Antibody swaps against endoribonuclease GhoS

Target, GhoS: MSQSATTCFVVTFRYQEEGLADLAKLTGQLTLQGFVTSVADENGVPHELGSNSFALITPLDQEDVRQLAQKLGQVALGKAPEADIVTYEDYVKRLHTDT

Starting antibody Fv: VH: QVQLQESGPGLVKPSETLSLTCSISGVSISGSFGSWIRQSPGKGLEWIGYILHKTFTNYNPSLKSRLTISVDTSKNQFSLKITSVTAADTAVYYCASDNDEELSIFAYWGQGTPVTVSS VL: EIVLTQSPATLSVSPGGRASLSCRASQSVNNLFSWYQQKPGQAPRLVIYGVSNRATDISPRFSGSRSGTDFNLTISRMQSGDFAVYFCQQQSSDSATFGQGTKLEIK

The predicted pose of the binder on its target:
């Protein structure tokens, strides 16, 4: 694969939560594989993502990241979550709009 | 039709490196788990580790310090290396992959390749 | 470490009979739990995934269930192709482990 620009994607999981252990399992599995729970802005200030949201900086395309995150979530949770994905830029736009 | 085939030397000397390759057809390794499992005489099945999309790995803790699993997407292959082998590493080695429709990372298996560690 | 203990080690069943194979987990596990069939000289074959779902092309004579940490595989109306070794398997976020196997043989 030739070198290509990276993109920061935010994946958000939706599933039937059966307690706090589910989020801990998901967080453990995703962070083990390089996803993060906060993203630094242009000034180096970290911003926490919402619950069940994880970011990855990657040269992969958006659908590949969604599929990989969904497979990792299945392993962590033992059930099939939904995984929605946006770019970090779009994620930040949502936050400003919803507030 | 998904098919997996292990390849590599069947005899490895103690203290050397065991190196195996799994070739996949019918599906791309890029979107699949690539797993290694071994079966030793009398001990049943032991999970070695998996790789997902080149960078997402998970290894059996008892073997982790000696393991590398890697992917060559251009050849649709993934590989296993175990360093510093001993007689305890003698086993039949299987590669396996997942099926998106089934919640098992070991849905498809290769036929297995025997590896003996002996002087 | 999660240990899966299968019983019995060997089970003898007449053709047409019913087999019930047990697998006990040493601690609570999620629903990523599978059963595999292995015939001599062959690789394991996925039979049941997700505790109770049959894999592709597996006869409805096979069924899986759980009660707490106890898991069961049941095979009804045993046919010649069903006599094999069966392994249970669990998959957590940081490990996968297999039971030691139950040999299902003709009575």
């Amino acid at each position: 694969m030739s070198q290509s620009a990276t993109t920061c994607f935010v994946v958000t999981f939706r599933y039937q939560e059966e307690g706090l252990a589910d989020l801990a399992k998901l967080t453990g599995q995703l962070t083990l594989q390089g996803f993060v729970t906060s993203v630094a802005d242009e000034n180096g200030v970290p911003h926490e993502l919402g619950s069940n949201s994880f970011a990855l900086i990657t040269p992969l395309d958006q659908e590949d990241v969604r599929q990989l995150a969904q497979k990792l979530g299945q392993v962590a949770l033992g059930k099939a979550p939904e995984a929605d994905i946006v770019t970090y830029e779009d994620y930040v736009k949502r936050l400003h709009t919803d507030t | 039709q998904v098919q997996l085939q292990e390849s590599g030397p069947g005899l490895v000397k103690p203290s050397e490196t065991l190196s195996l390759t799994c070739s996949i057809s019918g599906v791309s390794i890029s979107g699949s788990f690539g797993s290694w499992i071994r079966q030793s005489p009398g001990k049943g099945l032991e999970w070695i580790g998996y790789i997902l999309h080149k960078t997402f790995t998970n290894y059996n803790p008892s073997l982790k310090s000696r393991l590398t699993i890697s992917v060559d997407t251009s050849k649709n292959q993934f590989s296993l290396k175990i360093t510093s082998v001993t007689a305890a590493d003698t086993a039949v080695y299987y590669c396996a992959s997942d099926n998106d429709e089934e919640l098992s990372i070991f849905a498809y298996w290769g036929q297995g390749t025997p590896v003996t560690v002996s002087s | 470490e999660i240990v899966l203990t299968q019983s019995p080690a060997t089970l003898s069943v007449s053709p047409g009979g019913r087999a019930s194979l047990s697998c006990r987990a040493s601690q609570s596990v999620n629903n990523l739990f599978s059963w595999y069939q292995q015939k001599p000289g062959q690789a394991p074959r996925l039979v049941i995934y997700g505790v109770s779902n049959r894999a592709t092309d597996i006869s409805p004579r096979f069924s899986g269930s759980r009660s707490g940490t106890d898991f069961n595989l049941t095979i009804s109306r045993m046919q010649s192709g069903d006599f094999a070794v069966y392994f249970c398997q669990q998959q957590s976020s940081d490990s996968a482990t297999f039971g030691q196997g139950t040999k299902l043989e003709i009575k």

The site lies mainly on two helical stretches of GhoS, A21 to Q33 and D64 to L77, with nearby loops. H: and L: mark the binder's heavy and light chains, each numbered sequentially, and unprefixed residues belong to the target. Every structure and outcome here is computed, with no binding measurement behind it. The starting design is the first running best.

Trial 1. Q: In CDR-H2, H:L52 rests on target L68, K71 and L72, H:H53 on L60 and L68, and H:F56 on Q33, F35, L68 and L72. L:N30 lies against G78. Is predicted binding enhanced by H:L52F/H:H53Y/H:F56L/L:N30W? A: No, greatly diminished, and the variant cannot be placed reliably. Reshaping so much of a greasy contact may spoil its fit, but no single swap can be blamed.

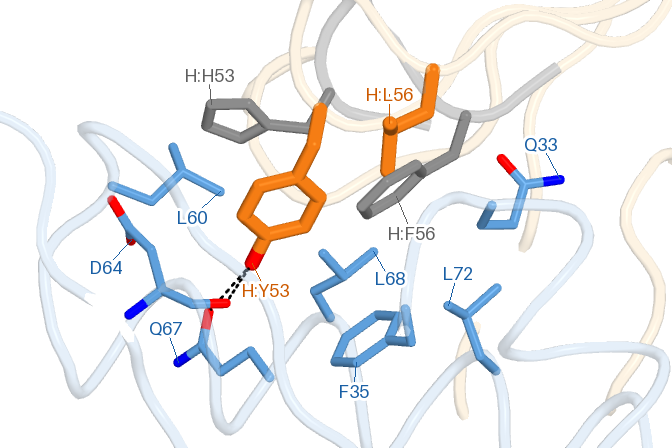
H:F56L and H:H53Y near target Q33, F35, L60, L68 and L72, with old side chains gray, new ones orange and target residues blue. These views use one predicted model apiece and draw its polar contacts as dashes; the text counts only contacts that most of the models share.

Trial 2. Q: L:Q91, in CDR-L3, grazes target V75. Does L:Q91S make this a weaker binder in the model? A: No, predicted binding is about the same, so the running best stays. The shorter serine makes no lasting contact, and H:F56 slips off L72. The glutamine's light touch apparently adds little here.

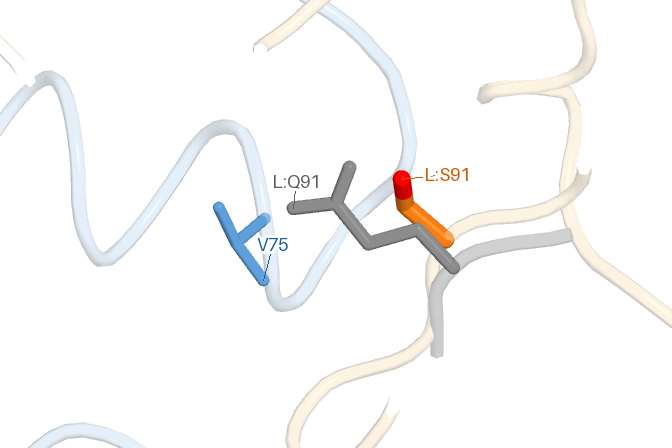
L:Q91S beside target V75.

Trial 3. Q: H:F33, in CDR-H1, leans on target K71 and V75, while H:F56 covers Q33, F35, L68 and L72. Would H:F33L/H:F56W be expected to lose grip? A: Yes, its predicted grip loosens sharply, with no dependable pose. Leucine may leave a gap or tryptophan may crowd the patch; this pair cannot say which.

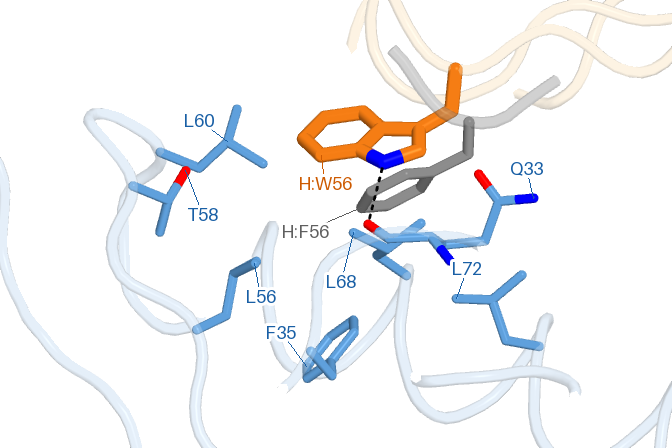
H:F56W near target Q33, F35, L60, L68 and L72.

Trial 4. Q: H:L103, in CDR-H3, brushes target Q74, and L:S93, in CDR-L3, sits against Q29. What is the expected outcome of H:L103G/L:S93D? A: Probably diminished binding. The pose is uncertain, so contacts offer no explanation. Glycine could loosen its loop, or aspartate could bring a charge without a partner.

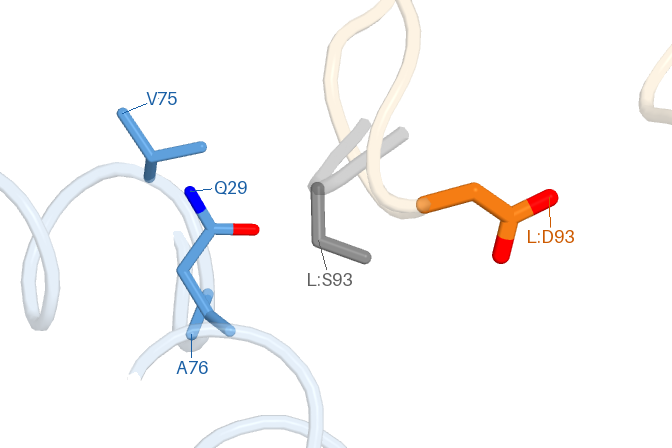
L:S93D near target Q29, V75 and A76.

Trial 5. Q: The H:F33 ring lies on target K71 and V75. Is H:F33L alone likely to make the binder stickier? A: No, it is predicted to be far less sticky, and no trustworthy pose emerges. In this design, the broad ring may help seat the lysine's carbon chain and the valine. This swap could by itself account for trial 3.

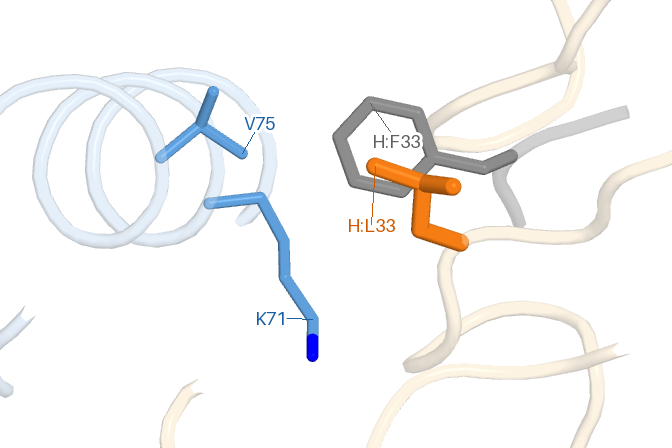
H:F33L beside target K71 and V75.

Trial 6. Q: H:D98, in CDR-H3, forms a salt bridge with target K71, and L:L32, in CDR-L1, meets V75 and G78. What does H:D98K/L:L32W do to modelled binding? A: It severely impairs it, leaving the placement unresolved. Lysine would put positive charge beside K71, and tryptophan may be too bulky against the helix end. Either could be responsible.

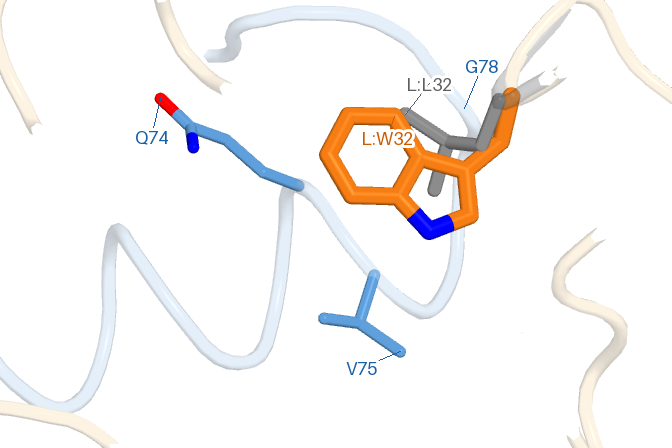
L:L32W near target Q74, V75 and G78, with the variant overlaid on the earlier design's pose.

Trial 7. Q: H:L52 and H:F56 share target L68 and L72, and reach K71, Q33 and F35 between them. Is predicted binding enhanced by H:L52V/H:F56G? A: No, greatly diminished, without a credible pose. Both swaps remove nonpolar surface, which probably leaves the target's leucines poorly covered.

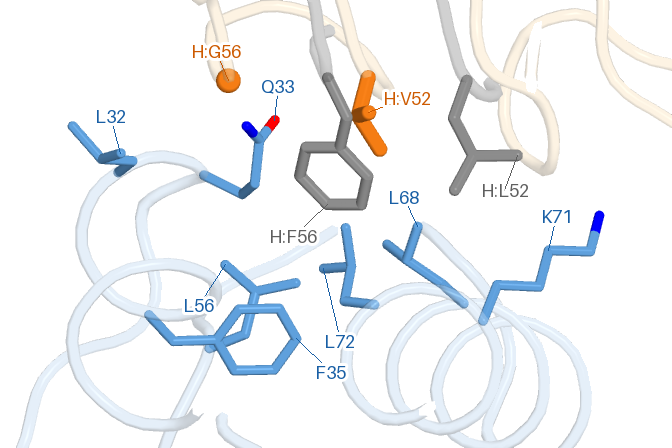
H:L52V and H:F56G near target Q33, F35, L68, K71 and L72.

Trial 8. Q: H:S32, in CDR-H1, only skims target K71. Does H:S32P make this a weaker binder in the model? A: Yes, weaker, and its position is in doubt. So faint a contact hardly explains the loss. Proline restricts the backbone and may distort the loop carrying H:G31 and H:F33.

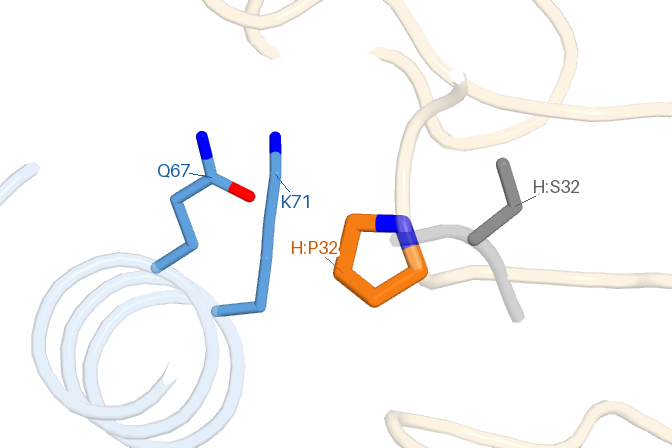
H:S32P near target Q67 and K71.

Trial 9. Q: H:F56 nestles against target Q33, F35, L68 and L72, and L:S92, in CDR-L3, just reaches V75. Would H:F56Y/L:S92F be expected to lose grip? A: Yes, its predicted grip loosens, and no pose is convincing. A hydroxyl may suit the oily patch poorly, or the new light-chain ring may lack room.

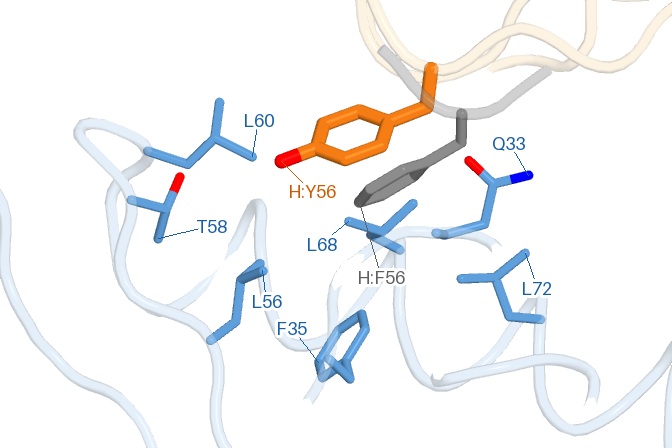
H:F56Y near target Q33, F35, L60, L68 and L72.

Trial 10. Q: The backbones of H:G31 and H:T57 hydrogen-bond to target K71 and Q33, respectively. H:Y50 hydrogen-bonds to Q29, and L:S92 grazes V75. What is the expected outcome of H:G31P/H:Y50V/H:T57R/L:S92I? A: Probably much diminished binding, with no reliable placement. Valine lacks the tyrosine's hydroxyl and proline may bend CDR-H1, but the effects cannot be separated.

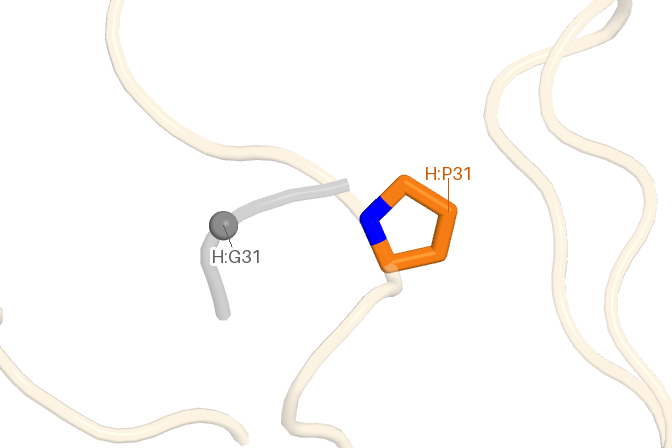
H:G31P, with the variant overlaid on the earlier design's pose and no target residue close enough to draw.

Trial 11. Q: Target K71 receives a backbone hydrogen bond from H:G31 and a salt bridge from H:D98. H:L52 contacts L68, K71 and L72, and L:N30 contacts G78. Is H:G31E/H:L52F/H:D98L/L:N30G likely to make the binder stickier? A: No, it is predicted to be far less sticky, and the pose is unsettled. Losing the salt bridge while crowding the lysine's surroundings is a plausible cause.

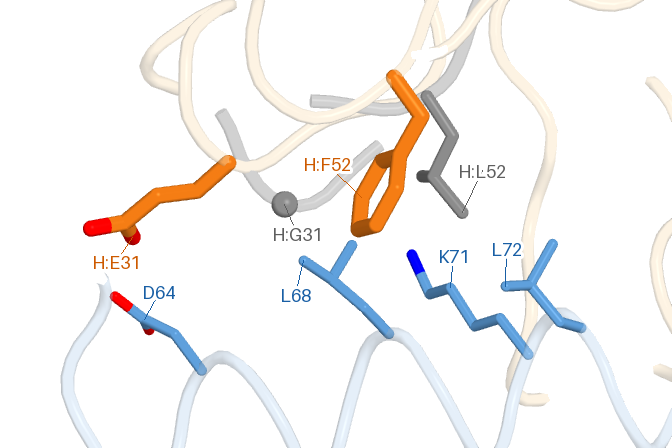
H:L52F and H:G31E near target D64, L68, K71 and L72, with the variant overlaid on the earlier design's pose.

Trial 12. Q: L:L32 presses on target V75 and G78, and L:S92 brushes V75. What does L:L32A/L:S92G do to modelled binding? A: It enhances it, and this pair becomes the running best. L:A32 lightly touches V75 through G78, while L:G92 grazes K25 and Q29. L:N30 trades its G78 contact for a hydrogen bond to D22, H:N58 reaches target L32, and H:L103 reaches K79. Smaller side chains probably let the antibody settle into a better fit, though neither swap is tested alone.

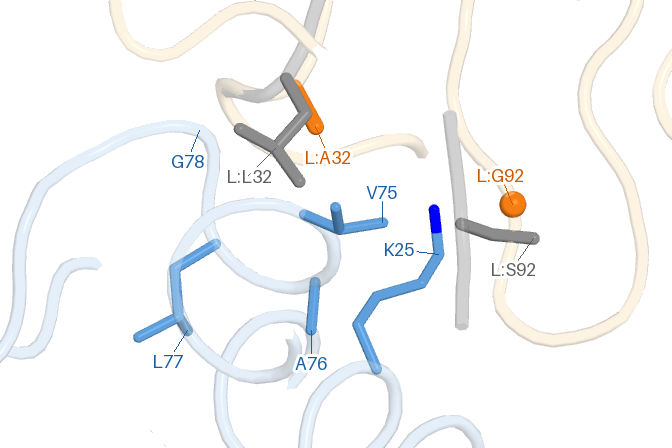
L:L32A and L:S92G near target K25 and V75 through G78, with the earlier binder overlaid on the variant's pose.

Trial 13. Q: In the running best, L:Q91 now rests against target V75. Is predicted binding enhanced by L:Q91M? A: Yes, enhanced, and the swap is carried forward. Methionine keeps the V75 contact, and its backbone hydrogen-bonds to K25. L:N30 leaves L77, contacts A21 and K25, and also hydrogen-bonds to K25. A flexible nonpolar side chain likely suits valine better than an amide does, helping position the loop.

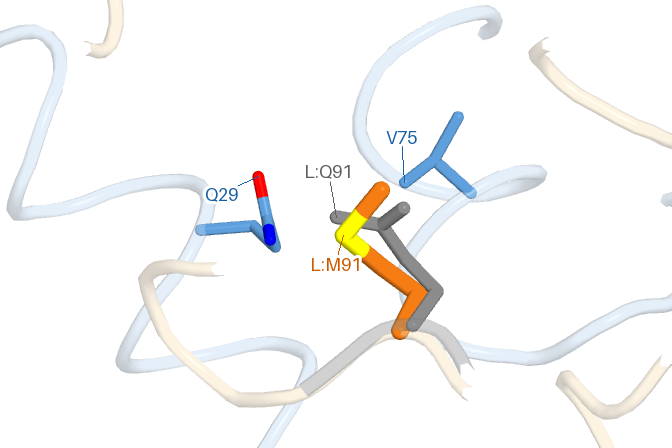
L:Q91M near target Q29 and V75.

Trial 14. Q: H:F33 still lies on target K71 and V75, while H:N99 in CDR-H3 and L:V51 and L:R54 in CDR-L2 have no persistent target contact. Does H:F33L/H:N99D/L:V51A/L:R54L make this a weaker binder in the model? A: No, a stronger one, and all four swaps join the running best. H:L33 only skims K71 and V75, and the other three stay off the target. H:G31 loses its bond to K71, and L:N30 leaves A21. These contacts do not explain the gain. Given trial 5, the remodelled light chain or the accompanying swaps may make the ring dispensable.

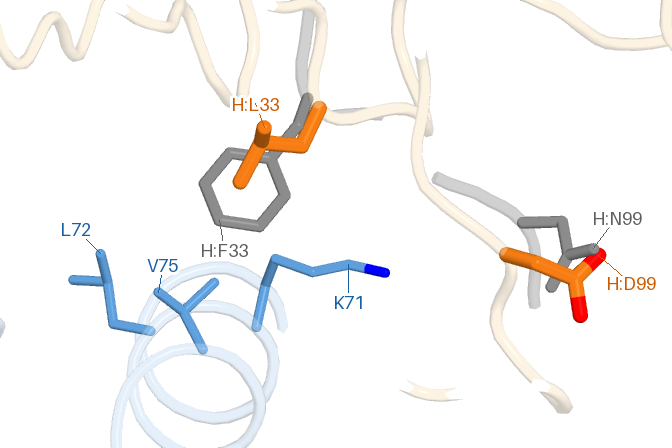
H:F33L and H:N99D near target K71, L72 and V75.

Trial 15. Q: H:D98 retains its salt bridge with target K71. Would H:D98Y be expected to lose grip? A: Yes, its predicted grip loosens sharply, and the running best stays. Tyrosine lies against K71 and hydrogen-bonds to Q74, but these contacts apparently cannot replace the charge pair. That fits trials 6 and 11, which also remove this acid.

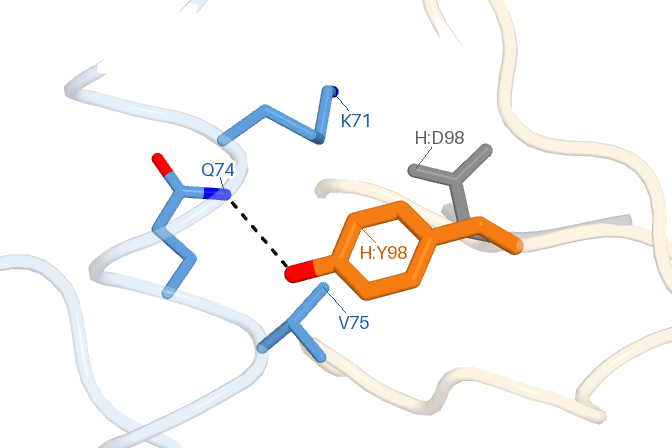
H:D98Y near target K71, Q74 and V75.

The overall best comes from trial 14 and carries H:F33L/H:N99D/L:L32A/L:V51A/L:R54L/L:Q91M/L:S92G. It is predicted to bind far better than the start, with a confidently modelled interface.

Final design: VH: QVQLQESGPGLVKPSETLSLTCSISGVSISGSLGSWIRQSPGKGLEWIGYILHKTFTNYNPSLKSRLTISVDTSKNQFSLKITSVTAADTAVYYCASDDDEELSIFAYWGQGTPVTVSS VL: EIVLTQSPATLSVSPGGRASLSCRASQSVNNAFSWYQQKPGQAPRLVIYGASNLATDISPRFSGSRSGTDFNLTISRMQSGDFAVYFCQQMGSDSATFGQGTKLEIK

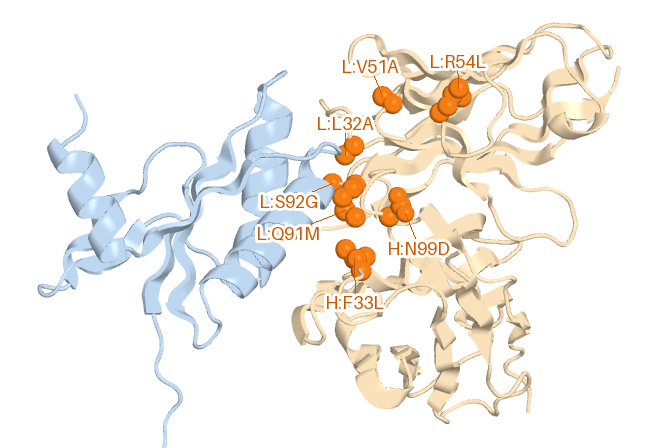
The whole final complex, with the target pale blue, the binder pale orange and side chains that differ from the start as orange spheres.

The predictions favor acids around target K71, supplied by H:D98 and H:D100, with direct evidence for keeping H:D98. They favor nonpolar cover for L60, L68 and L72 from H:L52 and H:F56, although swaps there are only tested in combination. V75 suits nonpolar partners such as L:M91 and H:I105, while H:L103 covers Q74, K79 and A80.

The target's polar residues take hydrogen bonds: E18 from L:N31, D22 from L:N30, K25 from L:N30, L:Q90 and the L:M91 backbone, Q29 from H:Y50 and the L:G92 and L:S93 backbones, and Q33 from the H:T57 backbone.

The predictions also favor small residues together at L:32 and L:92. They argue against removing the H:D98 charge, placing proline at H:32 and, less directly, adding bulk at L:32 or L:92 or reshaping the CDR-H2 patch. Leucine at H:33 depends on context, costing predicted binding alone in the starting design but tolerated alongside the later swaps.